# Sequence Variation at the Interface of a Nanobody with the Funneliformis Protein 16453_t:CDS:1

The target is 16453_t:CDS:1, a protein from Funneliformis, a genus of fungi that live in symbiosis with plant roots; the sequence shown may be a single domain of it. The binder is a nanobody of 121 residues. Every structure and every ranking below is computed, and none has been measured.

Target sequence: MNYLNTVNSNIHTAEAIFENPSKLPTVITGHIRFTSISQNKTNVSGKLDSGIFDQEAAYYHFKIIDRSKKLIYDLTADGLTEWSVKVPGTTSFQHDFDKLPIIEIVDQFFEVNHSKKGTVGMTMIKPI

Starting nanobody sequence: QVQLVESGGRLVQTGGSLRLSCAASGDTSNLQIIGWFRQAPGKEREFVAAINLILDSTYYADSVAGRFTISRDNAKNTVALQMNSLKPEDTAIYYCAADDLYRGYGVFVYWGQGTQVTVSS

In silico complex, binder last:
Amino acid sequence: MNYLNTVNSNIHTAEAIFENPSKLPTVITGHIRFTSISQNKTNVSGKLDSGIFDQEAAYYHFKIIDRSKKLIYDLTADGLTEWSVKVPGTTSFQHDFDKLPIIEIVDQFFEVNHSKKGTVGMTMIKPI
Amino acid sequence: QVQLVESGGRLVQTGGSLRLSCAASGDTSNLQIIGWFRQAPGKEREFVAAINLILDSTYYADSVAGRFTISRDNAKNTVALQMNSLKPEDTAIYYCAADDLYRGYGVFVYWGQGTQVTVSS
């Protein structure tokens, strides 16, 4: 029973923000918001603004991974699929996930993975 | 934990060519983008060129496009900048820089100490 002293978490929202301060043209940019619906349910919504170079949406996968790149949750496989490529980014997307407690994803990483190129974007999920 | 070391800077004549090299050491497994920046006396540091190691794509500032070429040695995480048709305005300290995947993709957080390039008339 090595819980948690933890966190008396009041975390209701978190975000992953992809920034490009060096203004390089193929770097992923965008904003992903995570909003707790209940203790085990989270809405994930967002949009990528740049860094999408492939017209084929099926090559892109959104994932949550830990600091060692171990998969925590495959958002695309579990329903985050209602979006299109709109070069240089995406249309807006959102999905409600029934088994995704927001506390388990804070301080983990939101990953954009291209099935042929690997990780093309990765940034920390931070509480708001 | 990553160290970047530039080499190759020297005095050259206008119209000449020069090759800079950037060697990365330490825990380089999470480097995604390596680039070159330069700073002339009294000016802000400016972007010169970058290579995205994931996409194998290259990017150049307008002021150097067509004259400079960035390339990599896949075996060593070593990146070179070939500079042709050099002009006096290319005189600057040239810095190698790299990102770290965990600190932000495309966010340059590692910097070398720089190598001086001087282009004489």

Residues are numbered sequentially along each chain as shown, not by an antibody numbering scheme. "The parent sequence" means the best-ranked design at that point, against which each new variant is compared.

## The site and the starting interface

The target surface combines three kinds of chemistry. One stretch, from Phe18 to Ile28, is largely nonpolar, with Pro21, Leu24, Pro25 and Val27 interspersed with polar residues such as Ser22 and Thr26. A strand from Lys117 to Thr123 supplies Thr119, Val120, Gly121 and Met122. Basic residues, Arg67, Lys69 and Lys117, lie close to the aromatic rings of Phe53 and Phe109.

In the starting model, the nanobody's Ile33, Phe47, Ala50, Tyr59 and Phe108 gather around target Leu24. Ile54 and Leu55 in CDR2 reach Lys117, and Leu55 also meets Phe53. In CDR3, Leu101 rests on Thr119 and Met122, Tyr102 lies among the basic residues, Tyr105 covers Val27, Val120 and Gly121, and Val107 meets Pro21.

## 1. Leu55→Ile and Tyr102→Leu

The first variant carries two substitutions. Leu55, in CDR2, contacts target Phe53 and Lys117. Tyr102, in CDR3, contacts Arg67, Lys69, Phe109 and Met122, and its side chain hydrogen-bonds to the backbone of Arg67.

For the binder carrying both substitutions, association with the target is predicted to be favored over the parent sequence, and both are carried forward. Ile55 now touches Thr26 and Phe53, while Leu102 keeps only Arg67. The gain appears elsewhere: Tyr105 adds Phe18 and Ile28, with a hydrogen bond to the backbone of Ile28. The improvement may therefore owe more to Tyr105 than to the new side chains, though the two substitutions are not separated.

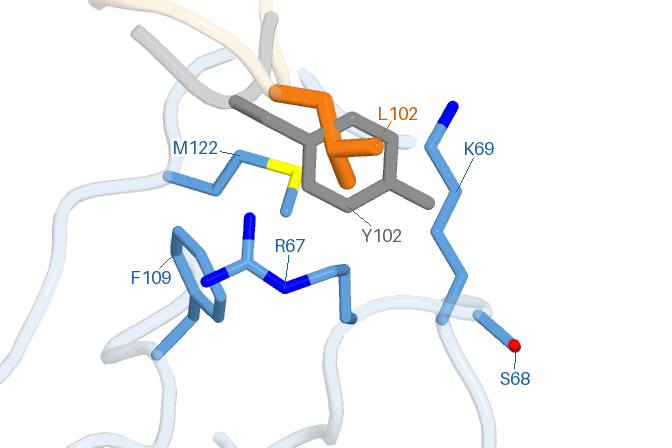
Close-up of Tyr102→Leu, with the old side chain in gray, the new one in orange and target residues Arg67, Ser68, Lys69, Phe109 and Met122 in blue. The close-ups each come from a single predicted structure, whose polar contacts are dashed; the text goes by what most predictions agree on, which may be fewer bonds.

## 2. Asn30→Glu, Leu101→Phe and Leu102→Tyr

This variant alters CDR1 and CDR3 together. In the parent sequence, Asn30 hydrogen-bonds to target Lys69, Leu101 lies against Met122, and Leu102 touches Arg67. The third substitution restores the tyrosine of the starting design.

The modelled interface is likely worse than that of the parent sequence, which stays in place. Glu30 does form a salt bridge with Lys69, and Phe101 reaches Lys69 and Met122, but Tyr102 finds no stable partner. Tyr105 gains Thr119 yet loses Phe18, Val27 and its hydrogen bond to the backbone of Ile28. The added charge pairing probably does not repay these losses; which substitution causes them is unresolved.

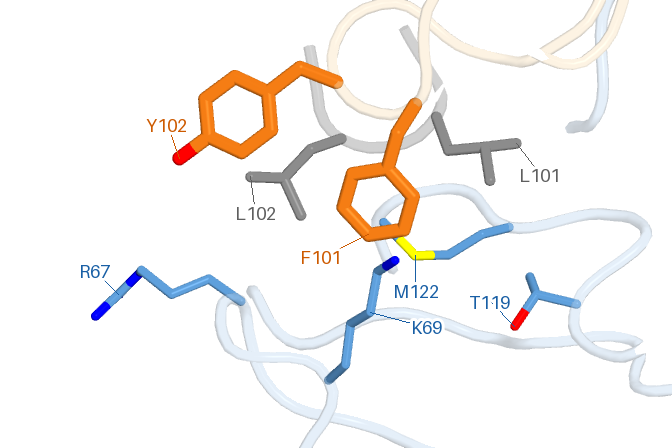
Close-up of Leu101→Phe and Leu102→Tyr, with target residues Arg67, Lys69, Thr119 and Met122.

## 3. Ser57→Ala

Ser57 sits in CDR2, where it has only marginal contact with target Thr26. The substitution removes its hydroxyl group.

What is modelled here appears to leave binding to the target unaffected, and the parent sequence is retained. Ala57 rests against Thr26 somewhat more firmly. The serine hydroxyl was making no hydrogen bond to the target, which probably explains why its loss costs little.

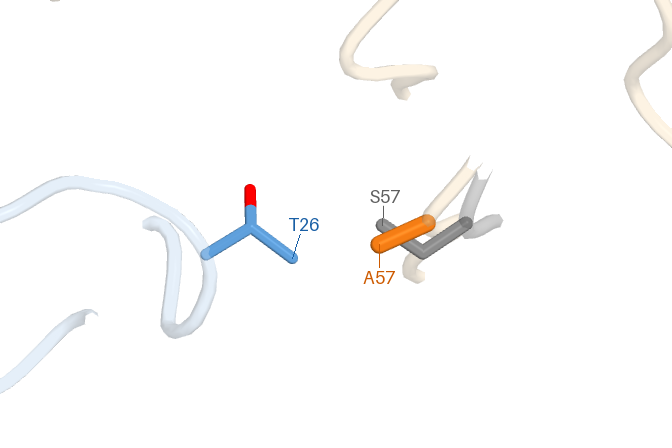
Close-up of Ser57→Ala, with target residue Thr26.

## 4. Ser29→Tyr, Ser57→Thr and Tyr105→Arg

Three substitutions are combined. Ser29 in CDR1 grazes target Lys69, and Ser57 grazes Thr26. Tyr105 is far more engaged: it contacts Phe18, Val27, Ile28 and Gly121, and its side chain hydrogen-bonds to the backbones of Ile28 and Val120.

For this binder, association with the target is predicted to be strongly disfavored relative to the parent sequence, which is kept. The model does not place the new side chains reliably, so no replacement contacts can be described. Exchanging a well-packed aromatic ring for a flexible, charged arginine is a plausible cause, but the other two substitutions cannot be excluded.

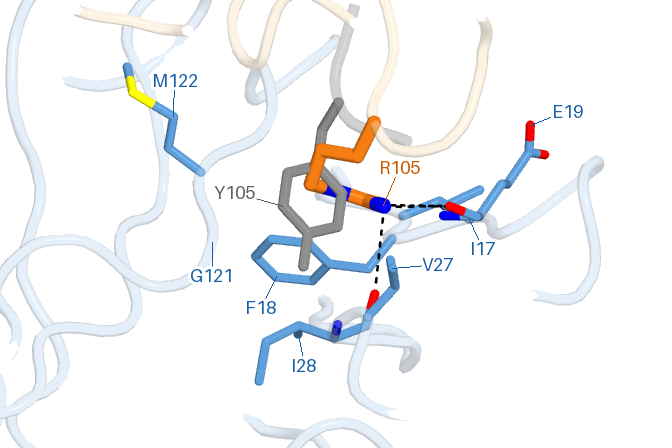
Close-up of Tyr105→Arg, with target residues Ile17, Phe18, Glu19, Val27, Ile28, Gly121 and Met122.

## 5. Ile54→Val, Leu101→Met and Arg103→Ile

Ile54, in CDR2, contacts target Lys117, and Leu101, in CDR3, contacts Met122. Arg103, also in CDR3, has no stable contact with the target.

The computed interface is likely better than that of the parent sequence, and all three substitutions are carried forward. Val54 keeps Lys117 and adds Val120; Met101 keeps Met122 and adds Thr119. Ile103, like the arginine before it, touches nothing consistently. The extra nonpolar contact at positions 54 and 101 may account for the gain, although the three contributions are not isolated.

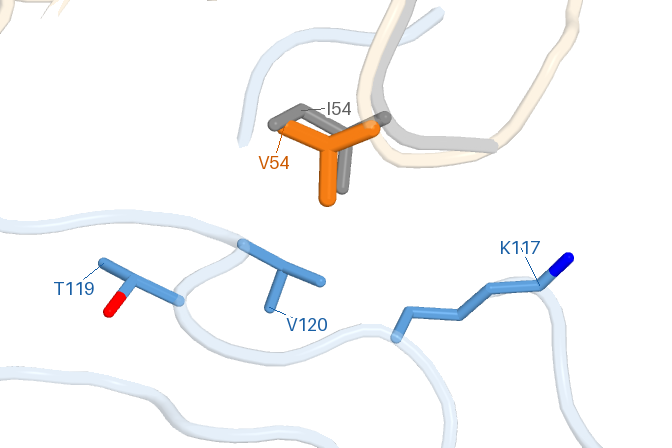
Close-up of Ile54→Val, with target residues Lys117, Thr119 and Val120.

## 6. Ser29→Ala

Ser29 is here modelled with a hydrogen bond to target Lys69, made by the serine's backbone rather than its side chain.

The variant appears, in prediction, to leave binding to the target unaffected, and the parent sequence is unchanged. Ala29 retains only slight contact with Lys69. Since the serine side chain was not making the hydrogen bond, its removal would be expected to matter little.

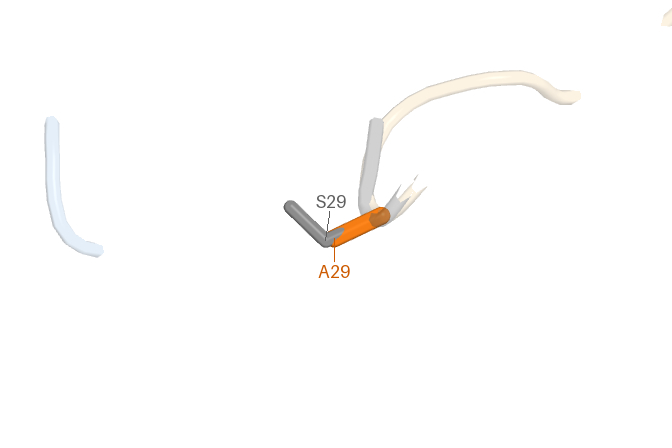
Close-up of Ser29→Ala, where no target residue is close enough to be drawn.

## 7. Ile55→Leu and Leu102→Arg

Ile55 contacts target Thr26 and Phe53, and Leu102 contacts Arg67 and Phe109. The first substitution returns position 55 to its starting residue; the second introduces a positive charge.

For this pair, association is predicted to be strongly disfavored relative to the parent sequence, which remains in place. Neither new side chain is positioned with confidence. Arg102 would bring its charge near target Arg67 and Lys69, so repulsion between like charges is a reasonable inference, but the pairing with Leu55 prevents a firm assignment.

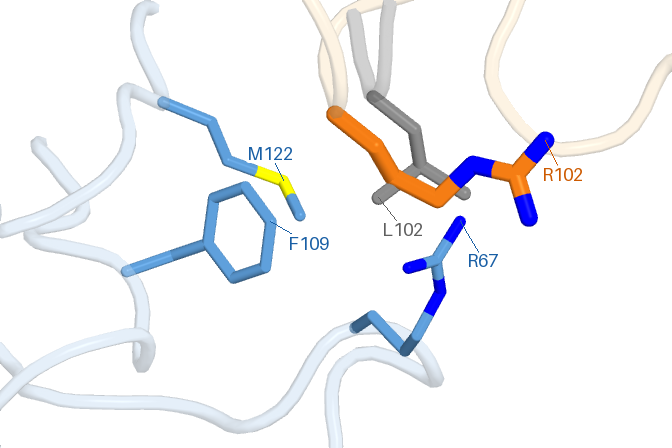
Close-up of Leu102→Arg, with target residues Arg67, Phe109 and Met122.

## 8. Val54→Tyr

Val54 contacts target Lys117 and Val120. The substitution puts a large aromatic side chain in place of a small, branched one.

The modelled interface is likely much worse than that of the parent sequence, which is retained. Tyr54 loses both former contacts and only grazes Lys69 and Thr119, while Ala50 gains contact with Leu24. As this is a single substitution, the effect belongs to position 54, and the likely reason is that tyrosine is too bulky for the space valine occupies.

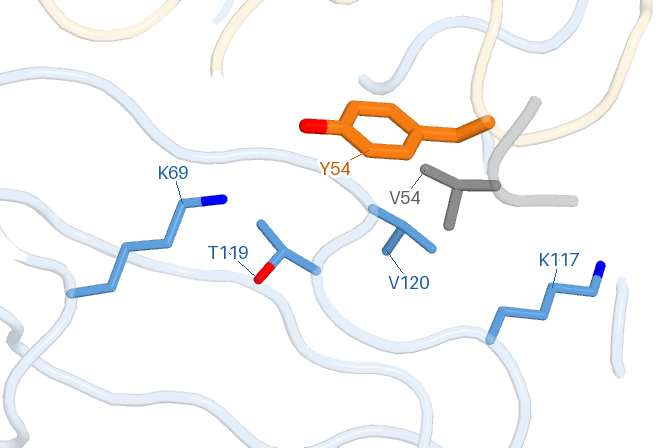
Close-up of Val54→Tyr, with target residues Lys69, Lys117, Thr119 and Val120.

## 9. Ile55→Leu, Met101→Leu and Leu102→Met

Ile55 contacts target Thr26 and Phe53, Met101 contacts Thr119 and Met122, and Leu102 contacts Arg67 and Phe109. All three replacements are nonpolar and similar in size to the residues they replace.

The combination appears, in prediction, to impair binding to the target severely, and the parent sequence stands. None of the three side chains is placed reliably. Leucine occupied both 55 and 101 in the starting design, so neither is inherently foreign to the interface. The contacts do not explain the size of the loss.

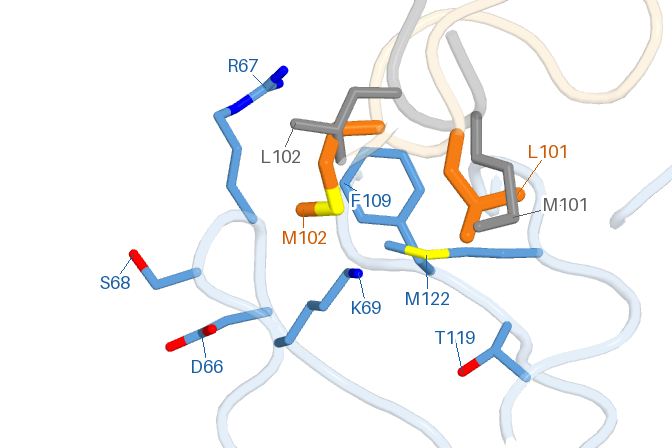
Close-up of Leu102→Met and Met101→Leu, with target residues Asp66, Arg67, Ser68, Lys69, Phe109, Thr119 and Met122.

## 10. Tyr105→Phe

Tyr105 contacts target Phe18, Val27, Ile28 and Gly121, and its side chain hydrogen-bonds to the backbones of Ile28 and Val120. The substitution keeps the ring and removes the hydroxyl.

For the binder carrying Phe105, association is predicted to be disfavored relative to the parent sequence, which is kept. Phe105 touches only Val120 and Gly121, and both hydrogen bonds disappear. Asn30 also loses its hydrogen bond to Lys69, and Met101 its contact with Thr119. The likely reason is that an aromatic ring without a polar group cannot satisfy the backbone here.

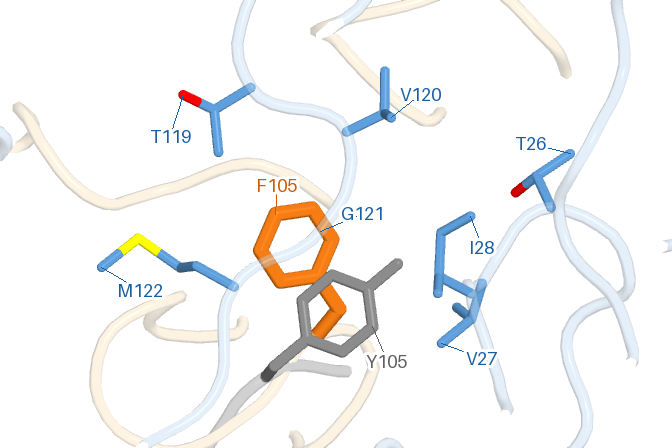
Close-up of Tyr105→Phe, with target residues Thr26, Val27, Ile28, Thr119, Val120, Gly121 and Met122.

## 11. Asn30→Glu and Leu102→Phe

Asn30 hydrogen-bonds to target Lys69, and Leu102 contacts Arg67 and Phe109. The variant introduces a negative charge at the first position and an aromatic ring at the second.

The computed interface is likely worse than that of the parent sequence, which remains unchanged. Yet the contacts look richer: Glu30 forms a salt bridge with Lys69, Phe102 reaches Arg67, Lys69, Phe109 and Met122, and Tyr105 gains Val120. The contacts therefore do not explain the result, a reminder that more of them need not mean a better prediction.

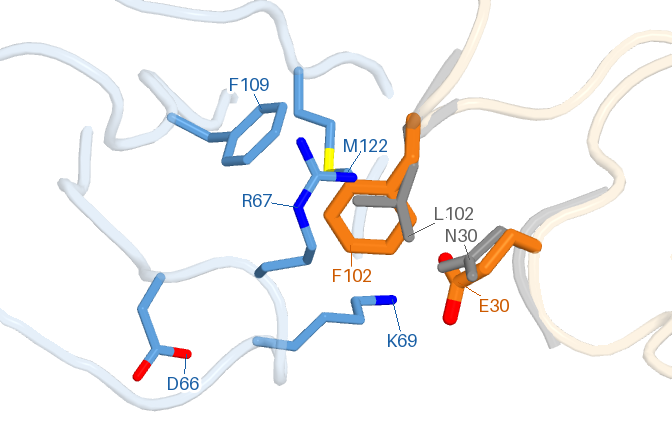
Close-up of Leu102→Phe and Asn30→Glu, with target residues Asp66, Arg67, Lys69, Phe109 and Met122.

## 12. Ile55→Tyr

Ile55 contacts target Thr26 and Phe53. Here it alone is replaced, by a larger, polar aromatic residue.

The substitution appears, in prediction, to impair binding to the target severely, and the parent sequence is retained. Tyr55 meets Lys117 and hydrogen-bonds to the backbone of Gly51, but gives up Thr26 and Phe53. Elsewhere, Gln32 and Tyr105 each lose a hydrogen bond to the backbone of Val120. The larger side chain probably disturbs its surroundings more than its new hydrogen bond can repay.

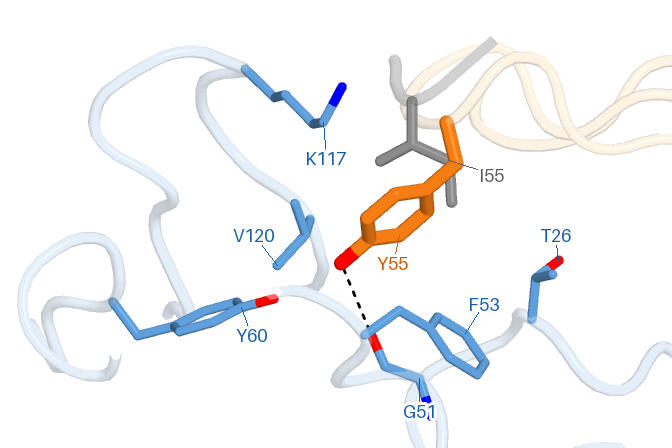
Close-up of Ile55→Tyr, with target residues Thr26, Gly51, Phe53, Tyr60, Lys117 and Val120.

## 13. Asp99→Ile

Asp99 lies in CDR3 and has no stable contact with the target. The substitution exchanges a negative charge for a nonpolar side chain.

For this binder, association with the target is predicted to be favored over the parent sequence, and Ile99 is carried forward. Its own contact is slight, limited to the edges of Ser22 and Leu24. Ala50 gains Leu24, Met101 gains Val120, and Ser57 gains a hydrogen bond to Thr26, whereas Tyr105 loses its hydrogen bond to the backbone of Val120. A nonpolar residue probably suits the neighborhood of Leu24 better than a charged one.

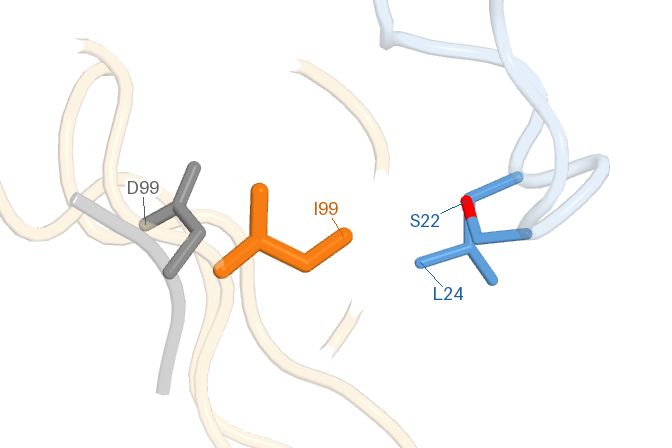
Close-up of Asp99→Ile, with target residues Ser22 and Leu24.

## 14. Tyr59→Leu, Gly106→Glu and Val107→Ile

Tyr59, in CDR2, contacts target Leu24 and Pro25. In CDR3, Gly106 shares a backbone-to-backbone hydrogen bond with Ser22, and Val107 contacts Pro21.

The modelled interface is likely much worse than that of the parent sequence, which is kept. Leu59 holds Leu24 and Pro25 and adds Lys23. Glu106 lies against Asn20, Pro21 and Leu24 without the former hydrogen bond, and Ile107 has no stable contact. Phe47 and Ala50 both lose Leu24. Placing a large, charged side chain where glycine had none is a likely source of disruption, but the three substitutions are not separated.

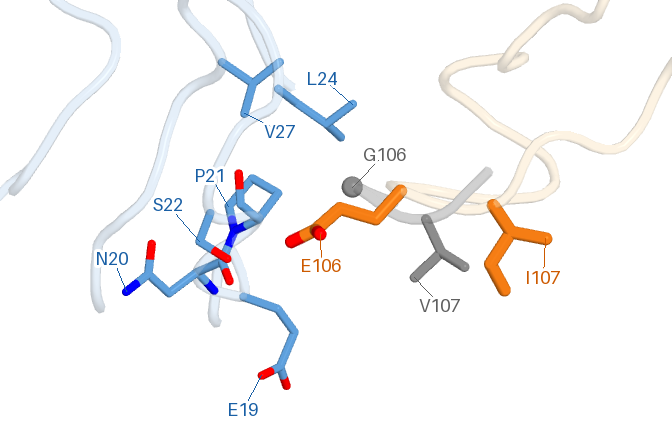
Close-up of Gly106→Glu and Val107→Ile, with target residues Glu19, Asn20, Pro21, Ser22, Leu24 and Val27.

## 15. Tyr105→His

In the current parent sequence, Tyr105 contacts target Phe18, Glu19, Val27 and Gly121, and its side chain hydrogen-bonds to the backbone of Ile28. Histidine is a smaller aromatic residue that is still polar.

This substitution appears, in prediction, to enhance binding to the target, and His105 is carried forward. It contacts Phe18, Val27 and Ile28 and preserves the hydrogen bond to the backbone of Ile28. Ser57 loses its hydrogen bond to Thr26, and Met101 its contact with Val120. Together with the weaker prediction for Phe105, this suggests that the position calls for a ring that can also hydrogen-bond.

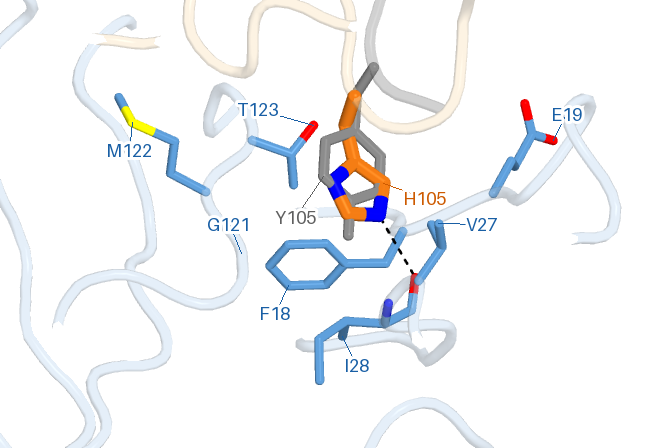
Close-up of Tyr105→His, with target residues Phe18, Glu19, Val27, Ile28, Gly121, Met122 and Thr123.

## 16. Ser29→Gly

Ser29 has only marginal contact with target Lys69, and the substitution removes its side chain entirely.

For the binder carrying Gly29, association is predicted to be on par with the parent sequence, which is not replaced. The slight contact with Lys69 persists. As with Ala29, the serine side chain seems to contribute little.

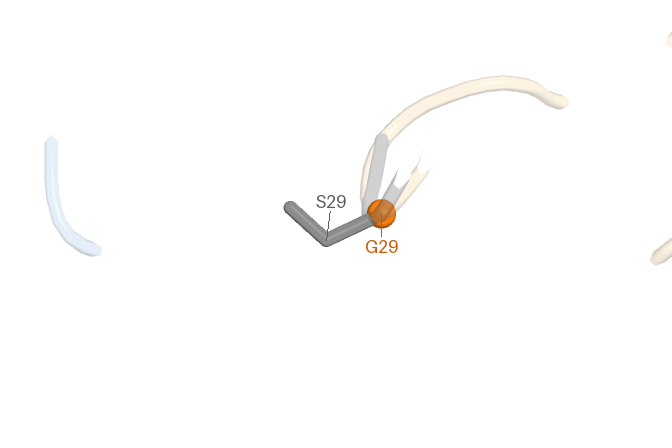
Close-up of Ser29→Gly, where no target residue is close enough to be drawn.

## 17. Asn52→Trp, Ile99→Val and Leu102→Arg

Asn52, in CDR2, hydrogen-bonds to target Thr26. Ile99 grazes Ser22, and Leu102 contacts Arg67 and Phe109.

The computed interface is likely much worse than that of the parent sequence, which stays in place. None of the new side chains is placed with confidence. Tryptophan is far larger than asparagine, and Arg102 again brings positive charge towards Arg67; either could plausibly contribute, but the variant does not distinguish them.

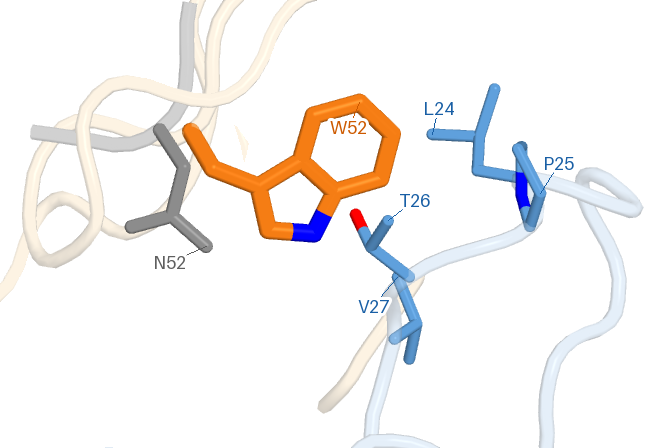
Close-up of Asn52→Trp, with target residues Leu24, Pro25, Thr26 and Val27.

## 18. Tyr59→Ile

Tyr59 contacts target Leu24 and Pro25. The substitution replaces its ring with a smaller, branched nonpolar side chain.

What is modelled here appears to leave binding to the target unaffected, and Tyr59 is retained. Ile59 keeps Pro25 but loses Leu24. Other nanobody residues also cover Leu24, which may explain why the loss is tolerated.

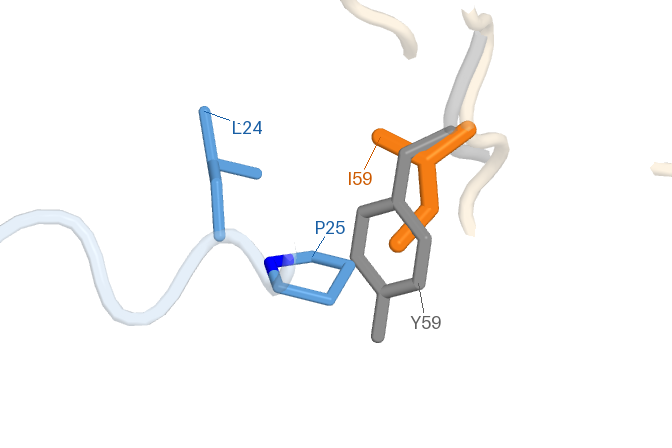
Close-up of Tyr59→Ile, with target residues Leu24 and Pro25.

## The final design

The best-ranked design is the parent sequence that emerges from the Tyr105→His variant. It differs from the starting nanobody by seven substitutions: Ile54→Val, Leu55→Ile, Asp99→Ile, Leu101→Met, Tyr102→Leu, Arg103→Ile and Tyr105→His. Its predicted interface is confidently modelled and ranks far better than that of the starting design.

Final nanobody sequence: QVQLVESGGRLVQTGGSLRLSCAASGDTSNLQIIGWFRQAPGKEREFVAAINLVIDSTYYADSVAGRFTISRDNAKNTVALQMNSLKPEDTAIYYCAAIDMLIGHGVFVYWGQGTQVTVSS

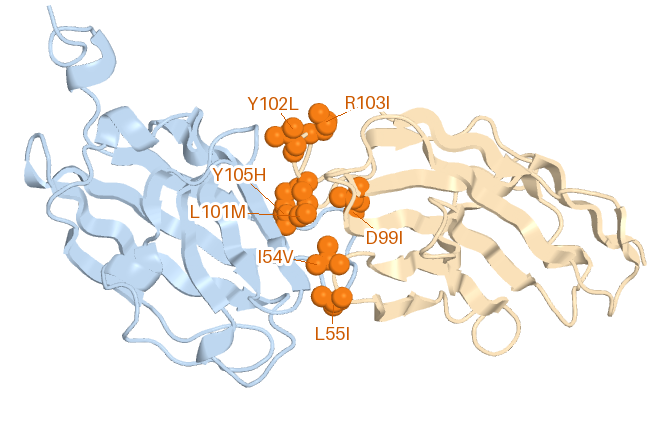
The whole final complex, with the target in pale blue, the binder in pale orange and the side chains that differ from the starting design shown as orange spheres.

## What this target wants from a binder

The predictions favor a mostly nonpolar interface supported by a few well-placed hydrogen bonds. Around target Leu24, Ile33, Phe47, Ala50 and Phe108 form a nonpolar cluster that is never varied directly. Position 59 at its edge accepts tyrosine or isoleucine equally well.

In CDR2, positions 54 and 55 favor compact, branched side chains, valine and isoleucine. Tyrosine alone is predicted to be strongly detrimental at either. Leucine at 55 is less clear: it served in the starting design, and its later failures came only in combination. Asn52, which hydrogen-bonds to Thr26, is best left alone, although tryptophan there was tested only alongside other changes.

In CDR3, position 105 gives the clearest lesson. It needs an aromatic side chain that can also hydrogen-bond to the backbone of Ile28: histidine is favored over tyrosine, and phenylalanine falls below tyrosine. Position 99 favors isoleucine over aspartate. Methionine at 101 and leucine at 102 belong to the best design, but their individual contributions are unproven. Arginine at 102 appears only in strongly disfavored combinations, and the nearby Arg67 and Lys69 make added positive charge a sensible thing to avoid. Gly106 and Val107 are also best preserved, with the caution that they were changed only together and with position 59.

In CDR1, Asn30 can hydrogen-bond to Lys69. Glutamate forms a salt bridge there, yet both variants containing it are predicted to be worse, each with other changes present. Small residues at 29 are interchangeable, and Ser57 can become alanine without predicted cost, so neither position offers much leverage.